Scientist: The target is a GIY-YIG domain-containing protein from Bacteria candidate phyla: MPFVYILKSLKDGRYYIGSTINIQQRLKSHQDGYNHSTKRMGRLELVLYQEYDTIQKARKIEIKLKRLKRHDYIDKIVKDGHINIRP

The starting nanobody, numbered sequentially along the chain, is: QVQLQESGGGLVQAGGSLTLSCAVSGLTLRISAMGWFRQAPGKEREFVAAIYIIIGLKYYTDSVKGRFTISRDNAKNTVFLQMNSLKPEDTAVYYCAASSSNQVTSYSQQGLYKYWGQGTQVTVSS

Folding the sequences together gives this model.
Amino acid sequence: MPFVYILKSLKDGRYYIGSTINIQQRLKSHQDGYNHSTKRMGRLELVLYQEYDTIQKARKIEIKLKRLKRHDYIDKIVKDGHINIRP
Amino acid sequence: QVQLQESGGGLVQAGGSLTLSCAVSGLTLRISAMGWFRQAPGKEREFVAAIYIIIGLKYYTDSVKGRFTISRDNAKNTVFLQMNSLKPEDTAVYYCAASSSNQVTSYSQQGLYKYWGQGTQVTVSS
């Protein structure tokens, strides 16, 4: 099942944005330090996730979120509890 | 409309166990999270446990870790709270709550949950 998810580093508060078809396995990989993109971020907290009907749509959303490059935009999305950006 | 019905409350001696159930009916929205809260006489309602249904993450308040287990029946819209090693301070009305929000950082906040049951009394005597 495709998801976009947002992690927050407990170390420095930086966000990581990802997409996956297996969110449980992907979250375990991040927490266990086997994910190269996040293993240096310290302890991670899942702060938001959202289901999409295809991985292609989830990937497009992931890319758009990464392009925002604004911590405060991601803060608002997490506080709202929804990603309202269209793929 | 979403309706929540708790069951399984009652009187139990300290050290005993109870299992609370919460049945969800009338559901037309996907419920993403379910939680248990409790309110002792004269106290504020407090967080006990939560489960995010699809992703399987579980959360507990510190005072119940190791004693309480939240779980879900995969085939039904029913959530359980297994309460072991009960103490008199666990005495409270226990409320089931549900949310359609995928926000995770607010799992312990009442405001995340839009749907509430009417509560079931748990009384632990010494």

Colleague: None of these binders has been made or tested; structures and binding effects alike are predictions.

Scientist: Would you expect S32I/V104W to destabilise the complex?

Colleague: Yes, severely, with no reliable pose predicted. The binder's Ser32 in CDR1 only grazes target Tyr49, but Val104 in CDR3 nestles against target Leu46, Val47 and Tyr49, hydrogen-bonding backbone to backbone with Val47. Tryptophan may be too bulky there, though both mutations are suspects.

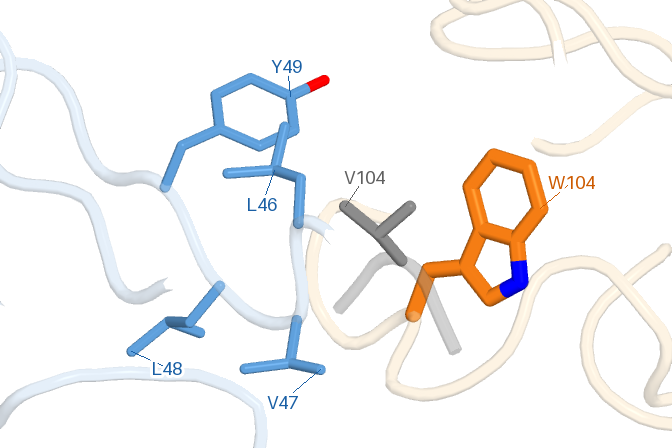
V104W near target Leu46, Val47 and Tyr49, with the old side chain gray, the new one orange and target residues blue. Each close-up shows one of several predicted models, with close polar atoms joined by dashes; the discussion ignores those that don't recur across predictions.

Scientist: Does S101W/N102Q/Q103R improve binding?

Colleague: No, a regression is predicted, and the pose is uncertain. In CDR3, Ser101 skims target Gly81, Asn102 hydrogen-bonds to target Tyr49's backbone and side chain, and Gln103 bonds to the backbone of target Val78 and Lys79. Larger replacements could misalign those bonds.

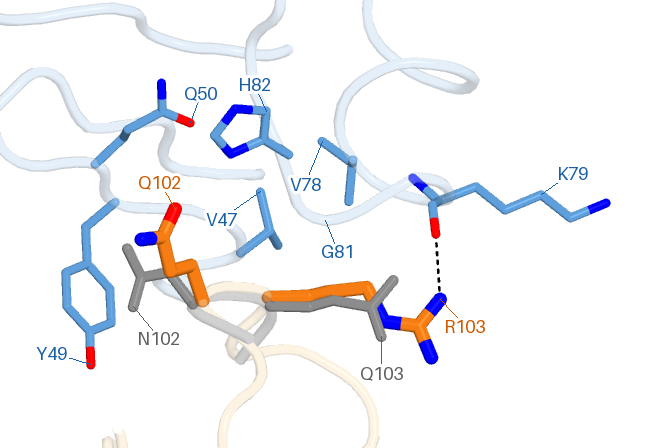
N102Q and Q103R near target Tyr49, Val78 and Lys79.

Scientist: Would G56H/N102L compromise the binder's hold?

Colleague: Yes, probably, and no dependable pose emerges. Gly56 in CDR2 hardly reaches target Gln24. Leucine cannot supply Asn102's side-chain hydrogen bonding, which may account for the loss.

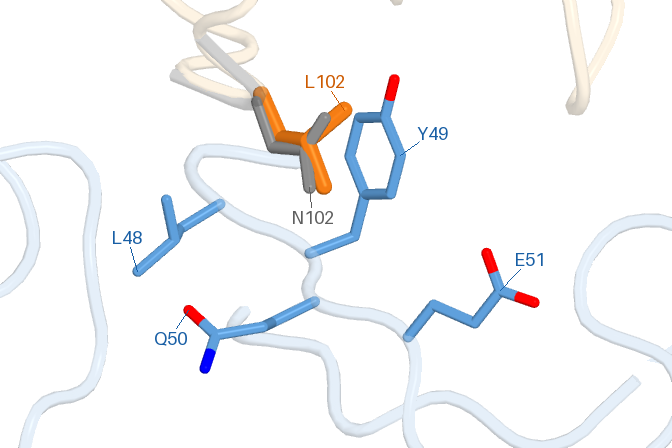
N102L, overlaid on the earlier pose, near target Tyr49 and Gln50.

Scientist: Will the target be bound less tightly after R30L/S32L/V104I?

Colleague: Yes, far less tightly in the prediction, which leaves the pose unresolved. Arg30 in CDR1 has no lasting contact to lose. Isoleucine might overfill Val104's site, or leucine might crowd the gap between Ser32 and target Tyr49.

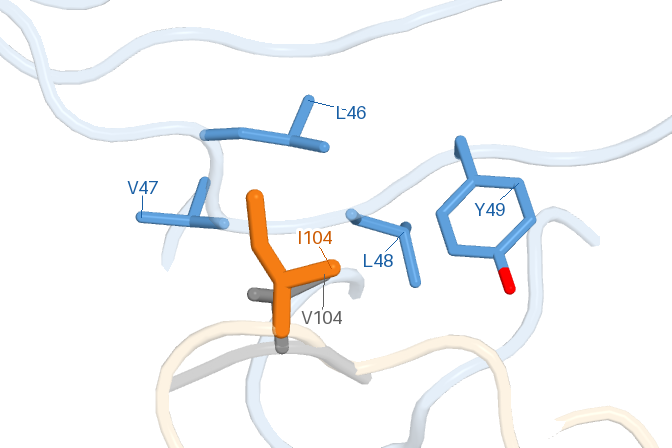
V104I, overlaid on the earlier pose, near target Leu46, Val47 and Tyr49.

Scientist: Relative to the incumbent, still the starting design, is R30K a tighter or looser binder?

Colleague: Neither; predicted affinity is about equal, so the incumbent stays. Lysine forms a salt bridge with target Glu51 that arginine lacks, but perhaps the cost of shedding water offsets it.

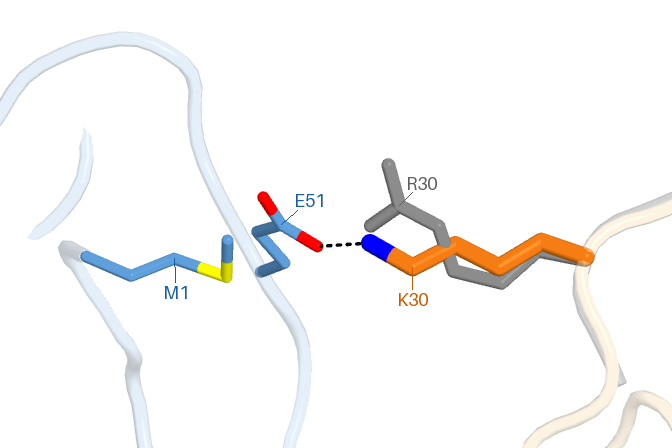
R30K near target Met1 and Glu51.

Scientist: Would you expect I54K to destabilise the complex?

Colleague: No, the complex is likely stabilised, and this becomes the incumbent. Ile54 in CDR2 rests on target Phe3, whereas lysine makes a salt bridge with target Glu51, and the binder's Ile55 picks up Phe3. Gaining a charge pair while keeping Phe3 covered plausibly explains the benefit. Meanwhile, the binder's Asn102 trades one hydrogen bond to target Tyr49 for a backbone bond with target Gly81.

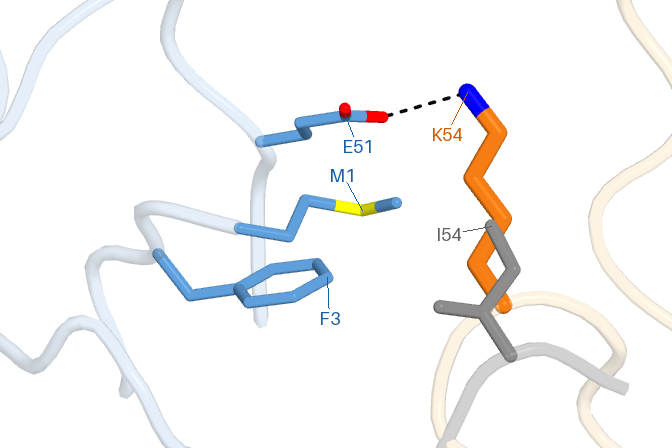
I54K near target Phe3 and Glu51.

Scientist: Is R30S/G56N/T105A an improvement?

Colleague: Yes, a predicted improvement, and all three carry forward. Ala105 in CDR3 keeps threonine's packing on target Val47 and adds a backbone hydrogen bond to it, perhaps because a smaller side chain lets the strands approach. Ser30 makes no lasting contact, Asn56 only brushes target Gln24, and Asn102 loses its bond to target Gly81. No single mutation can take the credit.

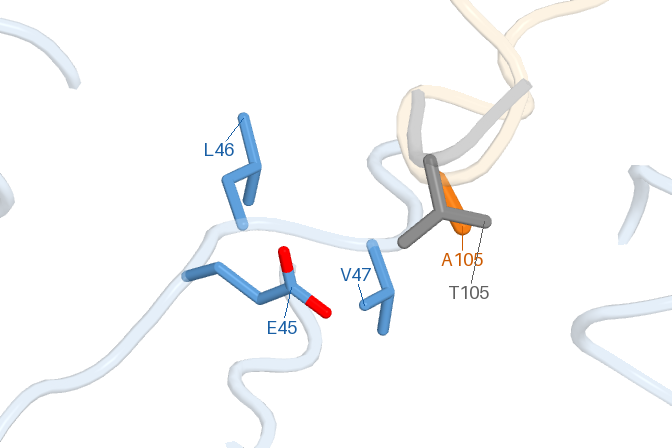
T105A near target Leu46 and Val47.

Scientist: Would S32R/Y52M/S101Y weaken the hold?

Colleague: Yes, probably by a lot. Methionine lies against target Tyr49 as Tyr52 in CDR2 does, Arg32 merely grazes that ring, and Tyr101 finds no lasting partner. The binder's Val104 loses its backbone bond with target Val47, suggesting disturbed strand pairing.

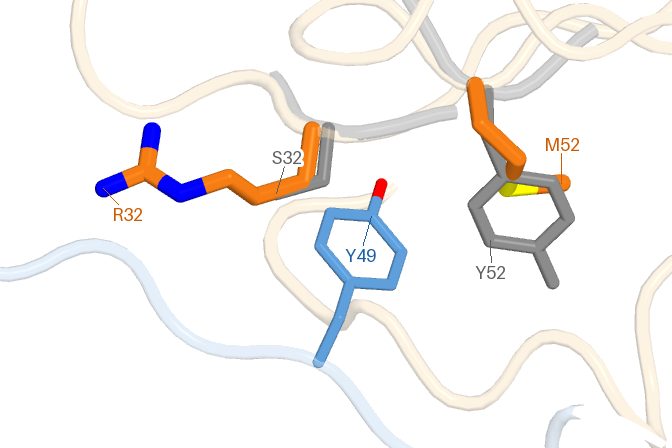
Y52M and S32R near target Tyr49.

Scientist: Will binding be less tight after L57I/S108T?

Colleague: No, it is predicted to tighten, making this the incumbent. Leu57 in CDR2 now just skims target Leu46, while isoleucine also brushes target Leu27. Position 108 in CDR3 has no lasting contact either way. Such light contacts hardly explain the gain.

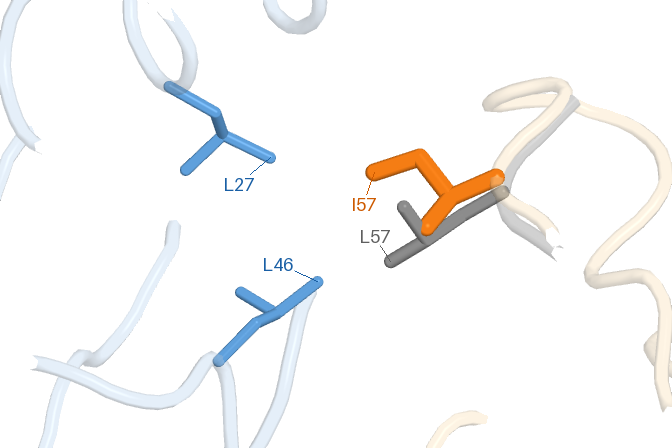
L57I near target Leu27 and Leu46.

Scientist: Is I55P/N56R/I57L/Y59E tighter or looser than the incumbent?

Colleague: Much looser by prediction, with no trustworthy pose. In CDR2, Ile55 covers target Phe3, Ile23 and Tyr49, and both it and Asn56 now use their backbones to hydrogen-bond with target Gln24. Ile57 and Tyr59 touch only lightly. Proline could distort this loop, though any of the mutations may contribute.

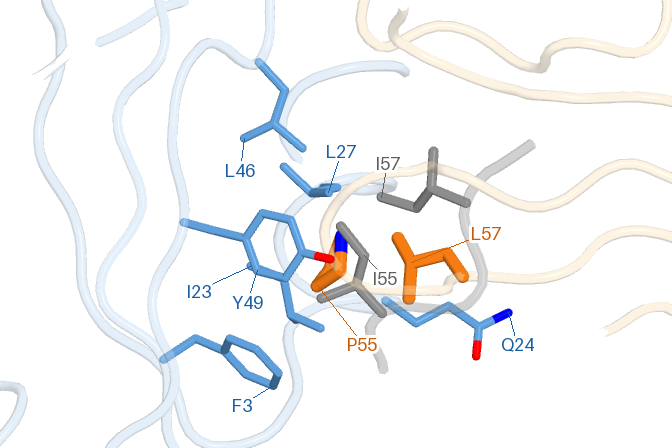
I55P and I57L near target Phe3, Ile23, Gln24 and Leu46.

Scientist: Would you expect K54H/I55F/N102F/A105F to destabilise the complex?

Colleague: Yes, it is likely badly destabilised, and its pose is uncertain. Mostly uncharged histidine is a poor substitute in Lys54's salt bridge with target Glu51. The phenylalanines may crowd snug sites, and one removes Asn102's polar side chain.

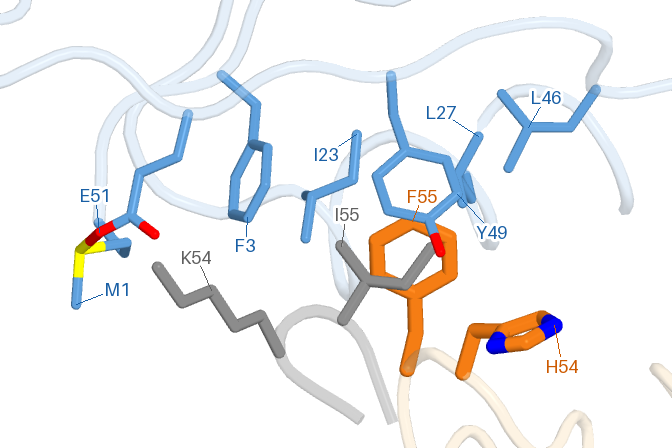
I55F and K54H near target Phe3, Ile23 and Glu51.

Scientist: Does S32N/Y52W improve binding?

Colleague: No, a large regression is predicted. Trp52 still lies against target Tyr49, and Asn32 still only grazes it. However, the binder's Gln103 shifts its packing from target Val78 to Gly81, and Ala105 loses its backbone bond with target Val47. The extra bulk may displace CDR3.

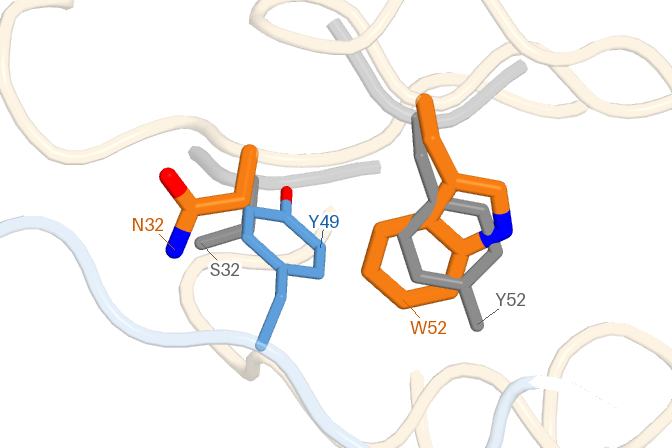
Y52W and S32N near target Tyr49.

Scientist: Would N102I/V104L/A105L compromise the hold?

Colleague: Yes, probably severely, and the model settles on no reliable pose. These CDR3 positions hydrogen-bond along the target strand bearing Val47 and Tyr49. Added hydrophobic bulk presumably cannot replace that close fit.

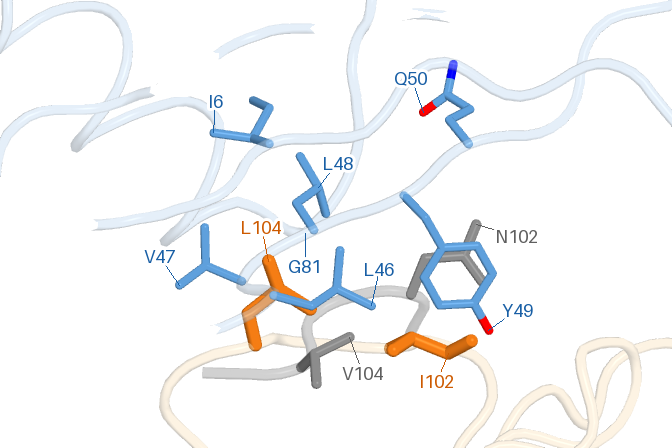
V104L and N102I, overlaid on the earlier pose, near target Leu46, Val47 and Tyr49.

Scientist: Will the target be held less tightly after S32D/Y52R/N56P?

Colleague: Yes, far less tightly by prediction, with the pose in doubt. Charges replace Ser32 and Tyr52 beside target Tyr49's ring, and proline lacks a backbone NH, which could upset Asn56's bond to target Gln24.

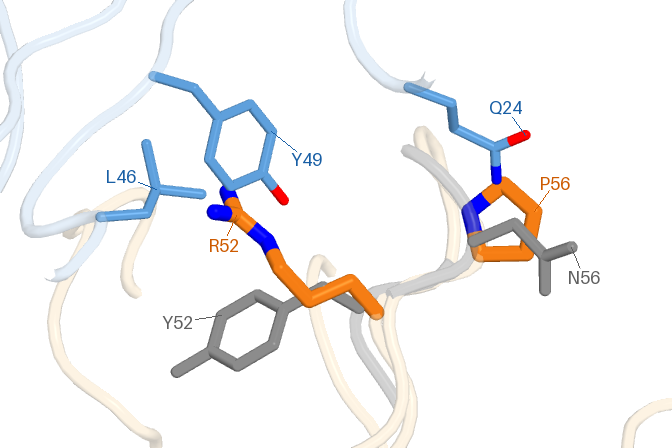
Y52R and N56P, overlaid on the earlier pose, near target Gln24 and Tyr49.

Scientist: Is K54Y/I55Y a tighter or looser binder?

Colleague: It is predicted to be much looser, without a credible pose. Tyrosine cannot make Lys54's salt bridge with target Glu51, and a ring may not fit where Ile55 sits among target Phe3, Ile23 and Tyr49.

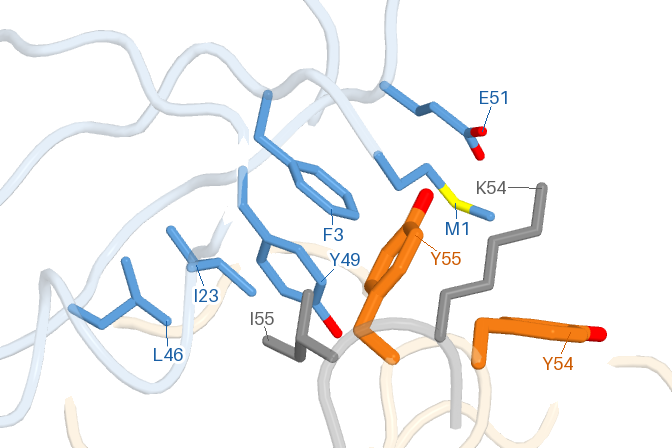
I55Y and K54Y near target Phe3, Ile23, Tyr49 and Glu51.

Scientist: Would you expect Y52F/N56D/N102R/Q103L to destabilise the complex?

Colleague: Yes, a large loss of stability is expected. Phe52 still meets target Tyr49, Asp56 keeps the bond to target Gln24, and Ile57 settles against target Leu27. Arg102 keeps the bond to Tyr49's backbone but swaps the one to its side chain for target Gln50. Leu103 rests on target Val78 without glutamine's hydrogen bond. With so much retained, the size of the loss is unexplained.

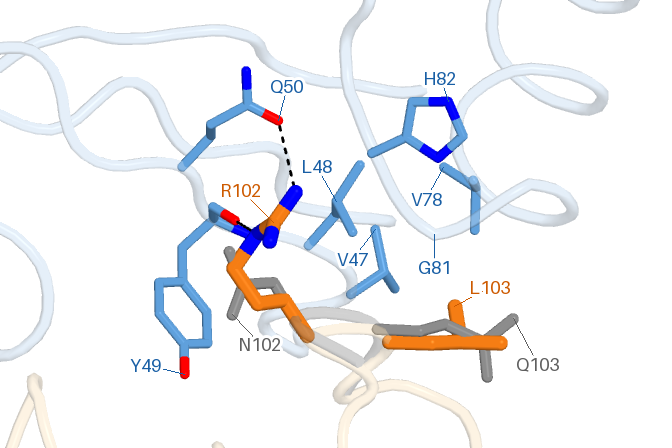
N102R and Q103L near target Tyr49, Gln50 and Val78.

Scientist: Is K54S/I57L/V104S an improvement?

Colleague: No, a steep regression is predicted, with no dependable pose. Serines remove both Lys54's charge opposite target Glu51 and Val104's hydrophobic surface against the target strand. Either plausibly matters more than reverting the lightly touching Ile57.

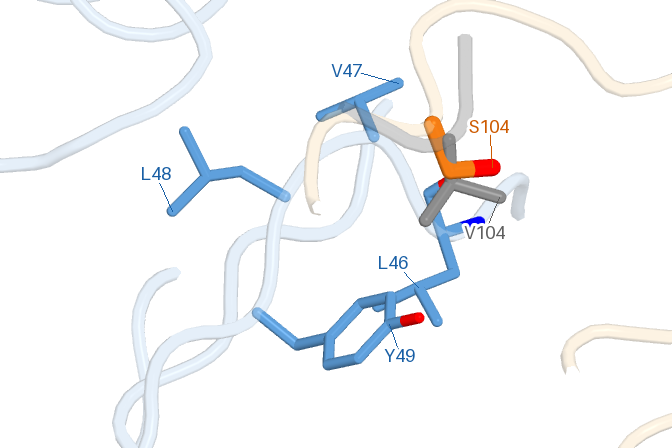
V104S near target Leu46, Val47 and Tyr49.

Scientist: Would I31V/Y52F/Q103L/Y107R compromise the hold?

Colleague: Unlikely; it would probably tighten, and this becomes the incumbent. Leu103 gives up glutamine's bond to target Val78 but spreads across target Leu48, Val78 and Gly81, a patch that seems to suit a hydrophobic side chain. Phe52 stays on target Tyr49, Val31 in CDR1 has no lasting contact, and Arg107 in CDR3 newly brushes target Glu45. Y52F and Q103L also appear alongside N56D/N102R, which suggests that pair drives the earlier loss, though nothing isolates it.

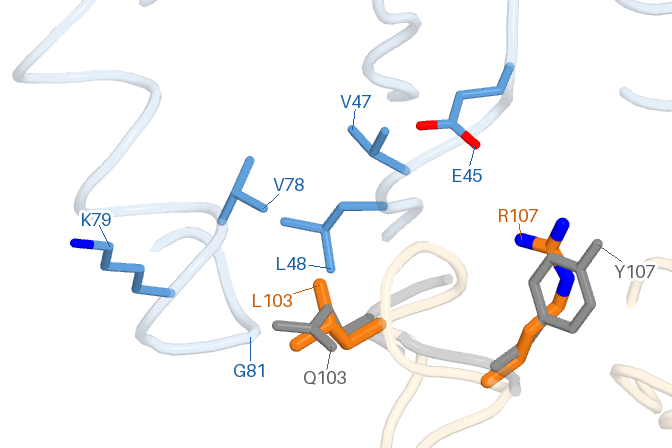
Q103L and Y107R near target Glu45, Leu48, Val78 and Gly81.

Scientist: Which design is best overall?

Colleague: That one, carrying R30S/I31V/Y52F/I54K/G56N/L57I/Q103L/T105A/Y107R/S108T. It is predicted to bind far better than the start, with a confidently modelled interface: QVQLQESGGGLVQAGGSLTLSCAVSGLTLSVSAMGWFRQAPGKEREFVAAIFIKINIKYYTDSVKGRFTISRDNAKNTVFLQMNSLKPEDTAVYYCAASSSNLVASRTQQGLYKYWGQGTQVTVSS

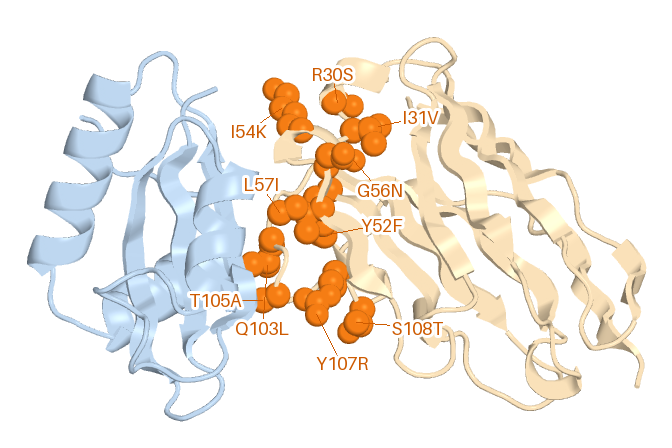
The final complex, with the target pale blue, the binder pale orange and side chains that differ from the start as orange spheres.

Scientist: What does this target want from a binder?

Colleague: The predictions favor a CDR3 paired closely with the target strand from Leu46 to Tyr49. Compact Val104 and Ala105 bond backbone to backbone with target Val47, polar Asn102 hydrogen-bonds to target Tyr49, and hydrophobic Leu103 covers target Leu48 and Val78.

In CDR2, they favor phenylalanine or tyrosine at 52 against target Tyr49, lysine at 54 for target Glu51, and aliphatic Ile55 against target Phe3 and Ile23, with the backbone at 55 and 56 available to target Gln24.

They disfavor extra bulk at binder positions 104 and 105, rings at 55, proline at 55 or 56, and replacing Ser32, Asn102 or Lys54, although those warnings all come from combined mutations. Only I54K shows a predicted gain on its own, and R30K shows that a salt bridge to the same glutamate need not bring one.